An acidic protein surface with an exposed β-strand poses a mixed problem: a binder must accommodate carboxylates, satisfy backbone groups that lose their water, and fit the nonpolar side chains between them. Acetolactate decarboxylase from Bacillaceae presents such a site, and the binder here is a nanobody. All structures and binding outcomes below are computational predictions, and none comes from an assay.

Target: MTSSIYQKSTMVALLEGVYDGTITKEELSQKGDFGLGTFQALDGEMLAVDGDFYHLREGEAVKVHSKDILPFAVMTYFKGRTEINLDKVLTQKELEQQLEANMSSKNVFYAIKVEGAFQQVKTRTVAKQNKPYPPMTKVAESQPVFELENVKGTMVGFFTPAYVAGIGVPGYHFHFIDEYKTAGGHVLDVTVEHVKISLEEKTSLELDLDNTQCFRNADLDKEDIQKEIEEVE

Starting nanobody: QVQLVESGGGLVQVGGSLRLSCVVSGSVENIERLGWYRQAPGKRREMVADILKDGVKLYAGSVKGRFTISRDNAKKTSYLQMNNVKPEDTGVYYCRLRQDQTYWGQGTQVTVSS

Backbone model:
Amino acid sequence: MTSSIYQKSTMVALLEGVYDGTITKEELSQKGDFGLGTFQALDGEMLAVDGDFYHLREGEAVKVHSKDILPFAVMTYFKGRTEINLDKVLTQKELEQQLEANMSSKNVFYAIKVEGAFQQVKTRTVAKQNKPYPPMTKVAESQPVFELENVKGTMVGFFTPAYVAGIGVPGYHFHFIDEYKTAGGHVLDVTVEHVKISLEEKTSLELDLDNTQCFRNADLDKEDIQKEIEEVE
Amino acid sequence: QVQLVESGGGLVQVGGSLRLSCVVSGSVENIERLGWYRQAPGKRREMVADILKDGVKLYAGSVKGRFTISRDNAKKTSYLQMNNVKPEDTGVYYCRLRQDQTYWGQGTQVTVSS
Repeated sequence: MTSSIYQKSTMVALLEGVYDGTITKEELSQKGDFGLGTFQALDGEMLAVDGDFYHLREGEAVKVHSKDILPFAVMTYFKGRTEINLDKVLTQKELEQQLEANMSSKNVFYAIKVEGAFQQVKTRTVAKQNKPYPPMTKVAESQPVFELENVKGTMVGFFTPAYVAGIGVPGYHFHFIDEYKTAGGHVLDVTVEHVKISLEEKTSLELDLDNTQCFRNADLDKEDIQKEIEEVE
Repeated sequence: QVQLVESGGGLVQVGGSLRLSCVVSGSVENIERLGWYRQAPGKRREMVADILKDGVKLYAGSVKGRFTISRDNAKKTSYLQMNNVKPEDTGVYYCRLRQDQTYWGQGTQVTVSS
């Protein structure tokens, strides 16, 4: 049986400053064991793998509490049906080519885990915002960026078809955590060295819209949504 | 009980180099991160570079390629080699140790002049 992807809220809502959390970490743990997202007020990055949740702020892991709330999250149950072992240095584009060679179609979703040795991982962690919340494109102008060298760890993420833009992040979206669970964030660029890839096709999406007045009043019918996603990704 | 003592700060010309040292004294076990933060006048303290327990290096994007962090475990010392310094590198540089809790040094001033 193929599990669905569960998603709380939309990427377009996040872009428009809908950063107040509506789902707890504890509730999310009942929706999957694998995923990514952000925390209340855009306070850093979330990564979940093997049922463990991580909060990444300013390039480092901090304590996660069961009642921490999230405005946006993507979760699934991950079994990693297809495994690919790579023992050579690949850029991000070359890694994506290897992934695509093992995809039956780019019109469906994939959950993707990459574990092993990385020559370089470039990350960012979005910064906590104060009300009134600015649009995410303005936040991205000052987001902290970090570079890890010769690191072992895990990338967790998804491939999302282009026609889903606005709901999700089209293409590849990864978060990283090191093997000691002390550093990581949203992946901006990567060079792998010796990794195992686990890939799982997903054909169902459960979208749980935000039911707050902020979400209801936000301008979510935008013409340049893909351009704005690229600015914050 | 745990103390961090920075040294090596001072005046440096744009494009020049400076080497900071941080000596950790006291009982330290299971170091998670040992590295450097800085605070420019009127700005928040920001991460510059860190070394994780297994020697993995982490750099802020603004210093990558110009600064190099290293650690001598026998001497319980972290080093920050600052090359090709810019005016924006001016600030107080703090040594930071994270293990069971976070410890800070008193800071050392770095001033980049033209």

Numbering runs sequentially along each chain and follows no antibody scheme. In the starting design, our first lead, binder Lys57, Tyr59 and Gly61 pair backbone to backbone with target Glu149, Glu147 and Val145, respectively. Binder Leu58 rests against target Phe146 and Leu148, while binder Arg33, Arg96 and Arg98 form salt bridges with target Glu60.

## Mutant 1: positions 58, 96 and 98

Owing to Leu58Ile, Arg96Phe and Arg98Asn, the predicted complex weakens greatly. The CDR3 replacements remove charges that pair with target Glu60, while isoleucine reshapes a nonpolar contact in CDR2. No reliable binding arrangement emerges, and this mutant alone cannot apportion the blame.

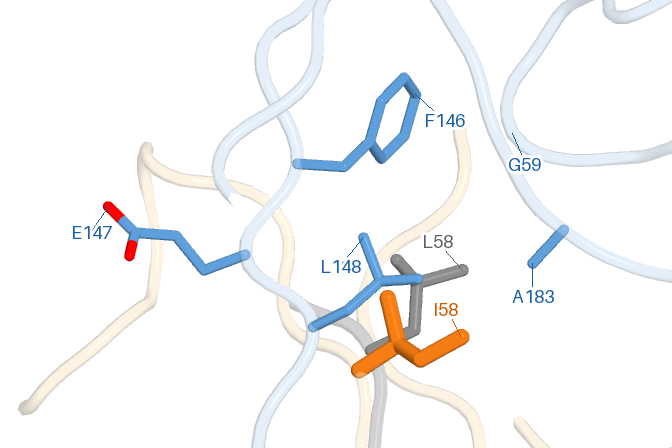
Leu58Ile near target Gly59, Phe146, Leu148 and Ala183, with the old side chain gray, the new one orange and target residues blue. Only one of the repeated predictions is pictured each time, with dashes for its possible hydrogen bonds; the description keeps to bonds found in a majority of the models.

## Mutant 2: positions 57, 59 and 98

Assessed with Lys57Gly, Tyr59Glu and Arg98Trp, the binder is predicted to underperform the current lead by far. Its placement becomes uncertain. Glycine may loosen the paired strand, glutamate may repel target Glu149, and tryptophan cannot keep the salt bridge to target Glu60.

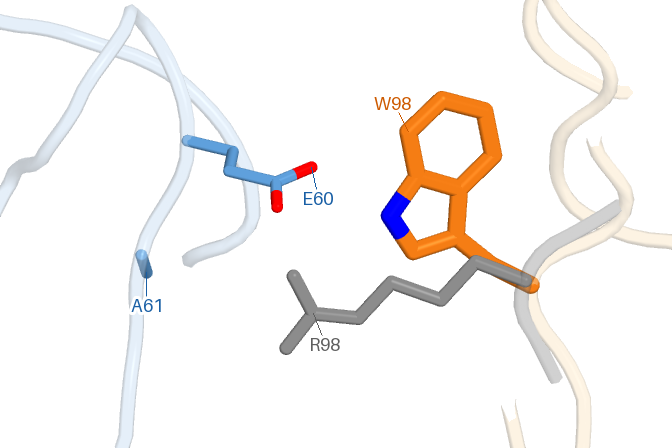
Arg98Trp beside target Glu60 and Ala61, with the mutant superimposed on the earlier pose.

## Mutant 3: position 33

With Arg33Lys, this binder is predicted to grip the target better. In CDR1, lysine keeps the salt bridge to target Glu60 and the hydrogen bond to the target Thr182 backbone, though the bond to target Gly59 is lost. Binder Lys33 and Arg98 now lie against target Thr182, and binder Leu52 meets target Asp178, suggesting that the slimmer side chain permits a closer fit. This becomes the current lead.

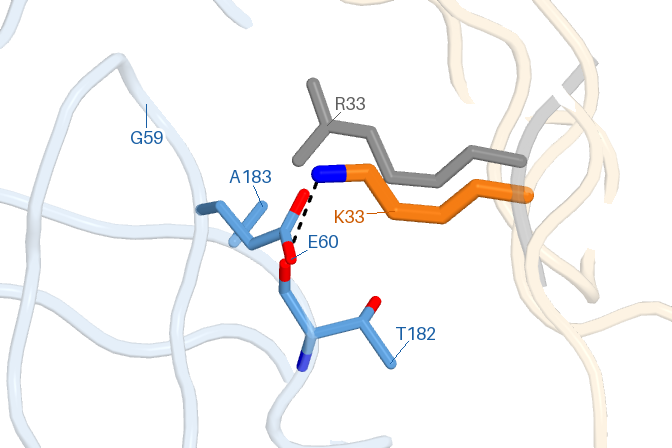
Arg33Lys among target Gly59, Glu60, Thr182 and Ala183.

## Mutant 4: positions 54, 58 and 59

Owing to Asp54Ser, Leu58Asp and Tyr59Asn, the modelled complex weakens sharply. The nanobody has no dependable position. Serine removes a charge near target Glu179, but any relief is probably outweighed by offering a carboxylate to nonpolar target Leu148, or by altering the strand that pairs with target Glu147.

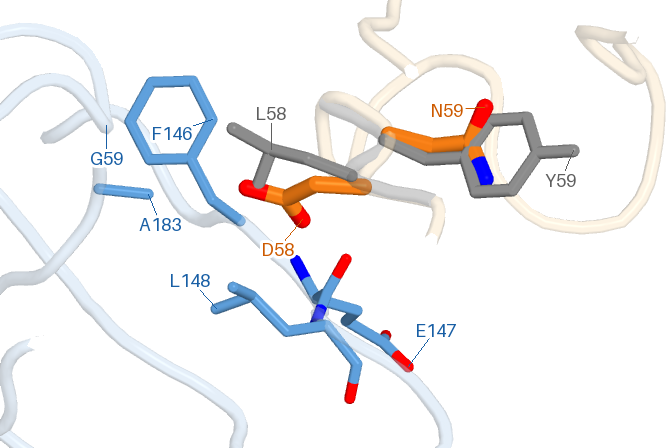
Leu58Asp and Tyr59Asn overlaid on the earlier pose, near target Phe146, Glu147 and Leu148.

## Mutant 5: position 58

Assessed with Leu58His, the binder falls far below the current lead in the prediction. Leucine contacts target Leu148, whereas the histidine mutant cannot be placed with confidence. A flat, polar ring seems poorly suited to this hydrocarbon surface.

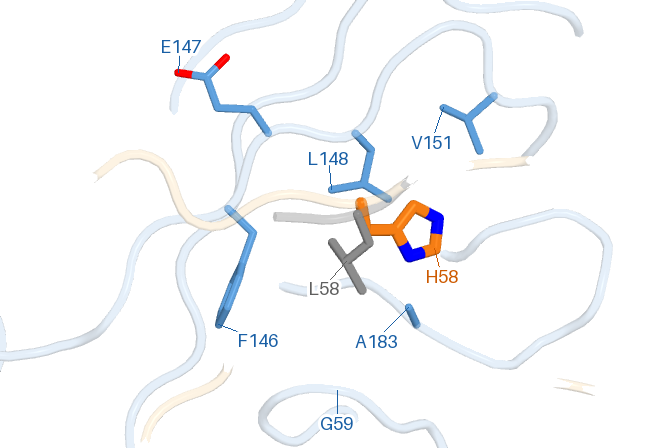
Leu58His near target Phe146, Leu148, Val151 and Ala183.

## Mutant 6: position 58

With Leu58Ile, this binder is expected to grip the target better. Isoleucine reaches target Phe146 as well as Leu148, whereas leucine in the current lead touches only the latter. Binder Met47 gains a backbone hydrogen bond to target Glu58, and binder Tyr59 settles against target Glu149.

Binder Lys33, Arg96 and Arg98 all lose their salt bridges to target Glu60, so fit appears able to outweigh charge pairing. The result also points to the CDR3 replacements as the likelier trouble in mutant 1. The current lead now carries Arg33Lys and Leu58Ile.

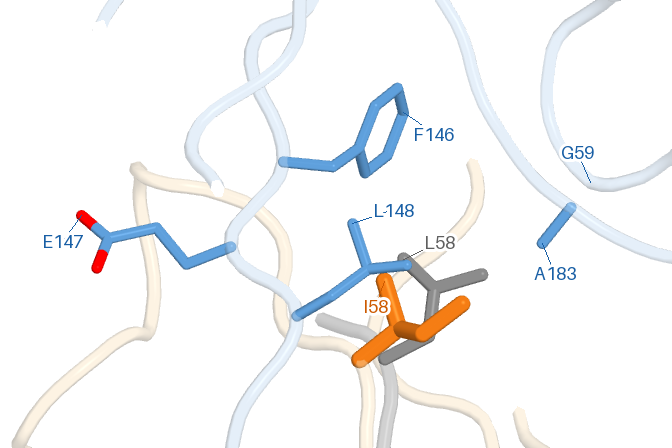
Leu58Ile beside target Gly59, Phe146, Leu148 and Ala183.

## Mutant 7: position 56

Owing to Val56Ile, the predicted complex weakens greatly. Either side chain touches target Val151. Binder Tyr59 loses its packing against target Glu149, although binder Arg96 regains its salt bridge to target Glu60. The extra carbon may crowd the paired strands, but the contacts do not fully explain so large a loss.

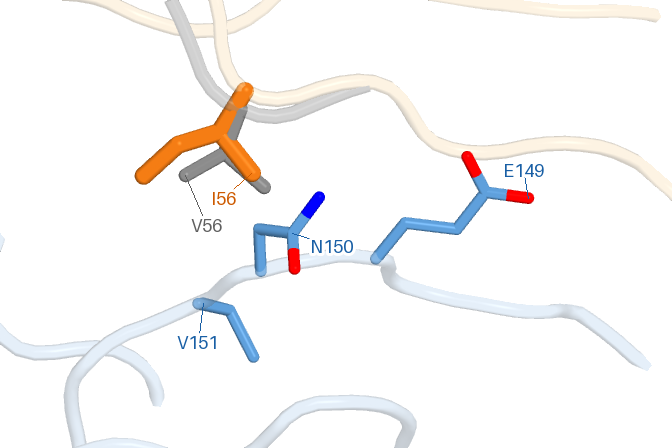
Val56Ile beside target Glu149, Asn150 and Val151.

## Mutant 8: position 99

Assessed with Gln99Ala, the binder is predicted to perform like the current lead. Neither side chain makes lasting contact from this CDR3 position, and a restored salt bridge between binder Arg98 and target Glu60 brings no evident benefit. Glutamine stays.

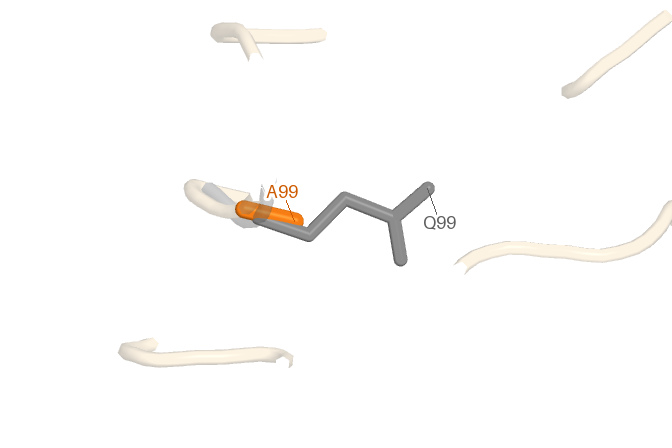
Gln99Ala, with no target residue near enough to draw.

## Mutant 9: position 33

With Lys33Pro, the computed grip is far worse. Lysine hydrogen-bonds to the backbone of target Gly59 and Thr182, whereas the mutant has no well-defined placement. Proline cannot donate such bonds and also constrains its own backbone, and either could account for the loss.

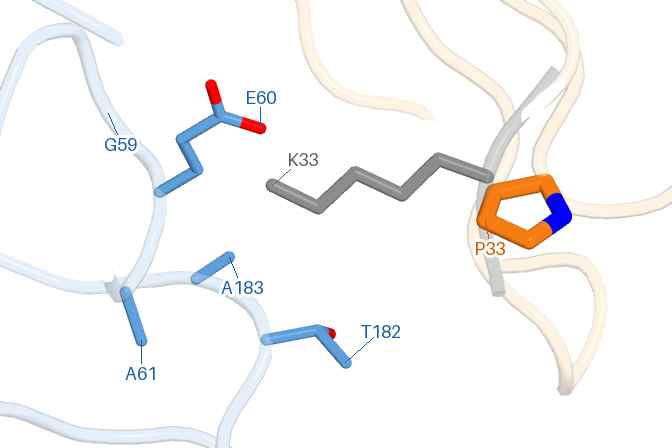
Lys33Pro near target Gly59, Glu60 and Thr182.

## Mutant 10: positions 33, 54 and 58

Owing to Lys33Arg, Asp54Leu and Ile58Val, the modelled complex becomes much weaker. No trustworthy interface remains to inspect. Arginine reverses an earlier gain, leucine changes the contact with target Tyr180, and valine may be too short to span target Phe146 and Leu148. These effects cannot be separated.

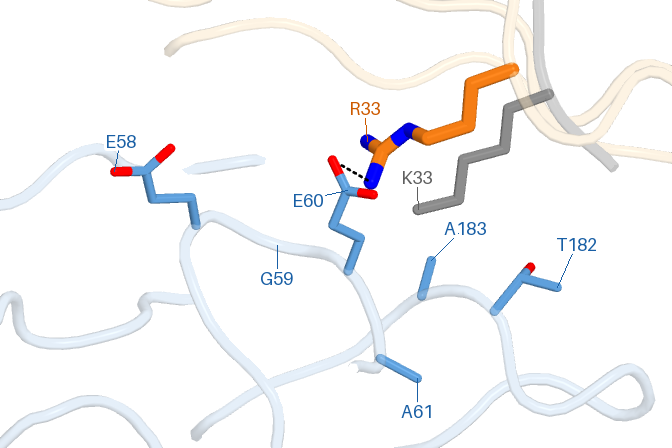
Lys33Arg among target Glu58, Gly59, Glu60 and Thr182.

## Mutant 11: position 96

Assessed with Arg96Tyr, the binder is predicted to underperform the current lead badly. Arginine hydrogen-bonds to the backbone of target Gly59, a residue that tyrosine only grazes. Farther away, binder Lys57 and Tyr59 lose contacts with target Glu149, and binder Ile58 leaves target Phe146. The rigid ring may shift the whole interface.

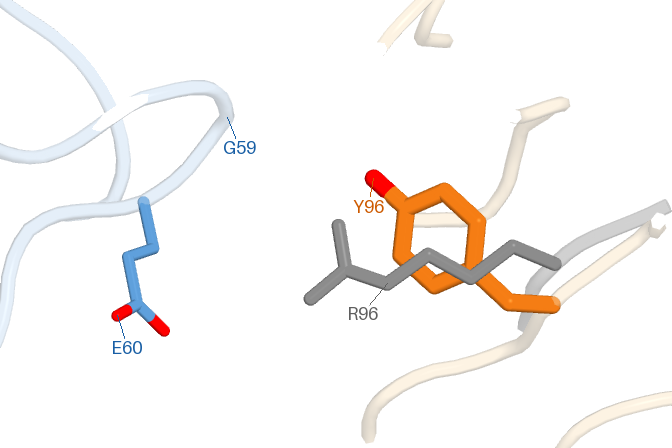
Arg96Tyr beside target Gly59 and Glu60.

## Mutant 12: position 98

With Arg98Trp, this binder is expected to grip the target worse. Neither the arginine of the current lead nor the tryptophan holds a stable contact, so the contacts offer no explanation. One possibility is reduced long-range attraction to the acidic surface.

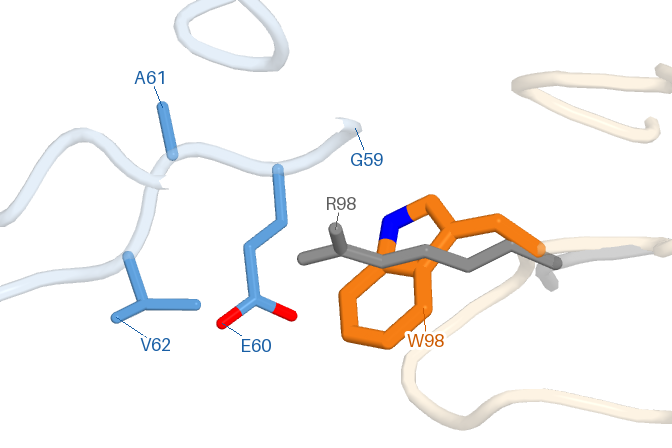
Arg98Trp near target Gly59, Glu60, Ala61 and Val62.

## Mutant 13: position 33

Owing to Lys33Tyr, the predicted complex weakens severely. Tyrosine still lies against target Thr182 but lacks lysine's hydrogen bonds to the target backbone. Binder Arg44 and Met47 also release target Glu58, and a renewed salt bridge from binder Arg96 to target Glu60 does not compensate. Packing alone seems insufficient at this position.

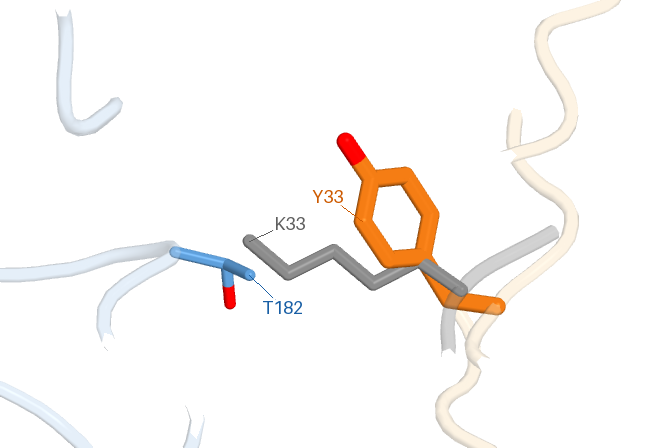
Lys33Tyr beside target Thr182, with the old binder superimposed on the new pose.

## Mutant 14: positions 32, 56 and 57

Assessed with Glu32Leu, Val56Ala and Lys57Leu, the binder is predicted to outperform the current lead by a wide margin. The replaced positions keep their respective target partners, Thr182, Val151 and Glu149. Target Gly59 gains a hydrogen bond from binder Tyr37 to its backbone and a contact with binder Met47. Against this, binder Glu46 approaches the like charge of target Glu58, and binder Ile58 leaves target Phe146.

Removing a carboxylate at binder position 32 may reduce repulsion, and alanine at 56 may ease the crowding suspected with isoleucine. No replacement is tested alone, so the credit belongs to the set, which enters the current lead together.

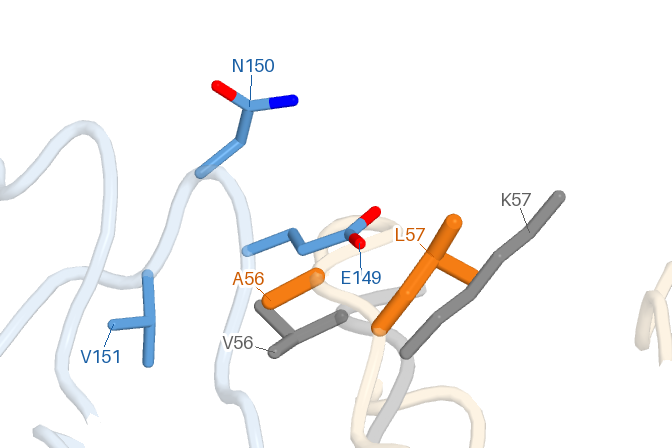
Val56Ala and Lys57Leu along target Glu149, Asn150 and Val151.

## Mutant 15: position 96

With Arg96Lys, the predicted grip is about the same. Lysine preserves the hydrogen bond to the target Gly59 backbone but drops the salt bridge that arginine makes with target Glu60 in the current lead. Taken with the tyrosine result, this suggests that a flexible, positive donor matters more than the ion pair. Arginine is retained.

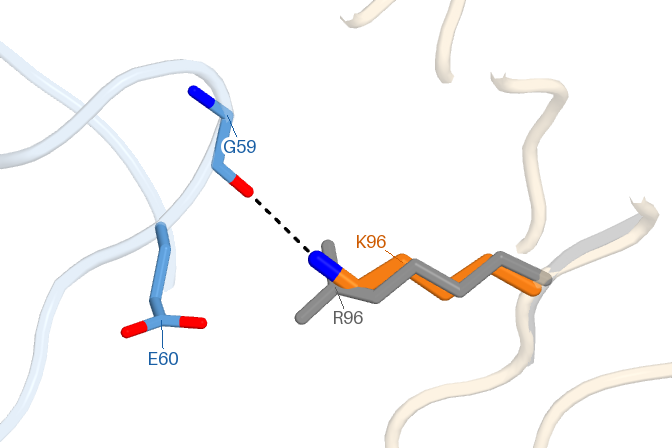
Arg96Lys beside target Gly59 and Glu60.

## Mutant 16: position 58

After Ile58Met, the modelled complex stays about as strong as before. Methionine keeps the contact with target Leu148 and extends to target Gly59, Phe146 and Ala183. Among other shifts, however, binder Tyr37 and Met47 lose their hydrogen bonds to the target, so gains and losses may cancel. Isoleucine stays.

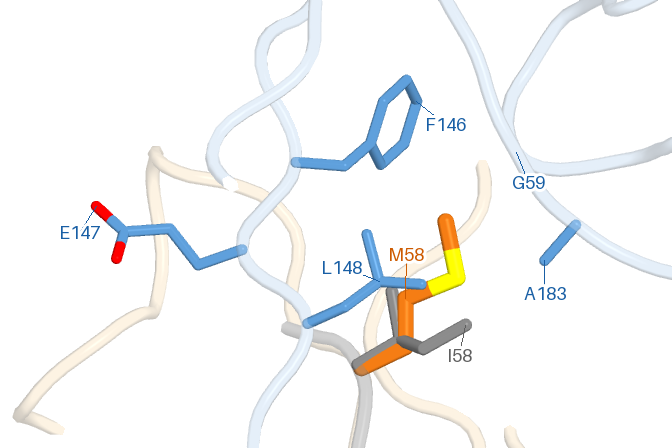
Ile58Met among target Gly59, Phe146, Leu148 and Ala183.

## Mutant 17: position 57

Assessed with Leu57Pro, the binder is expected to perform like the current lead. The backbone hydrogen bond with target Glu149 survives, and the ring adds contact with that residue. Proline has no amide hydrogen, so it is presumably tolerated because this bond uses its carbonyl. Leucine is kept.

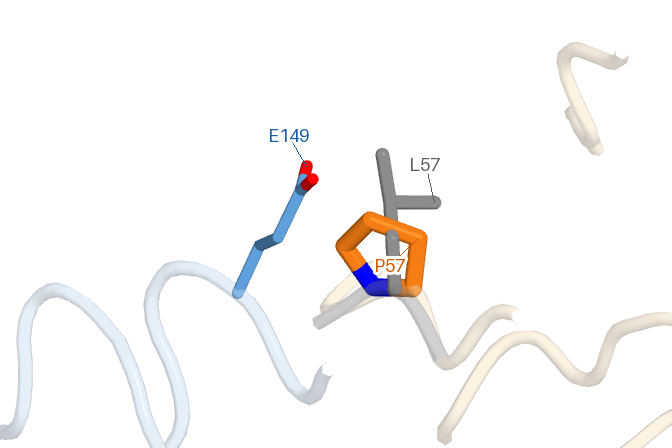
Leu57Pro beside target Glu149.

## The final design and its lessons

The best design overall is mutant 14, which carries Glu32Leu, Arg33Lys, Val56Ala, Lys57Leu and Leu58Ile. It is predicted to bind far better than the starting nanobody, and its interface is modelled with confidence.

Final nanobody: QVQLVESGGGLVQVGGSLRLSCVVSGSVENILKLGWYRQAPGKRREMVADILKDGALIYAGSVKGRFTISRDNAKKTSYLQMNNVKPEDTGVYYCRLRQDQTYWGQGTQVTVSS

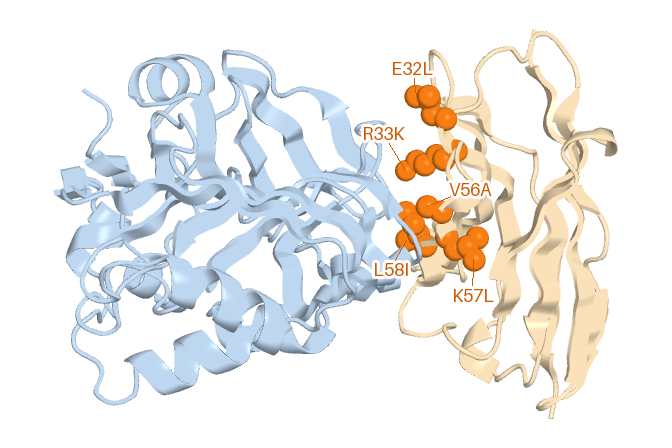
The final complex, with the target pale blue, the binder pale orange and the side chains that differ from the start as orange spheres.

The predictions favor a binder whose backbone at positions 57, 59 and 61 pairs with the target strand from Val145 to Glu149. Binder position 58 calls for a nonpolar side chain against target Leu148, preferably isoleucine or methionine. Position 57 accepts leucine or proline, and 56 appears to need a small residue, with alanine favored in combination with Leu32 and Leu57.

Beside this strand, the predictions favor flexible, positive donors to the target backbone: lysine at binder position 33 for target Gly59 and Thr182, and arginine or lysine at binder position 96 for target Gly59. They disfavor, in the binder, proline at 33, isoleucine at 56, histidine at 58, and the aromatic residues tried at 33, 96 and 98. Although the site is acidic, added salt bridges to target Glu60 are a poor guide to predicted binding, which appears to depend more on backbone hydrogen bonds and side chains of suitable size.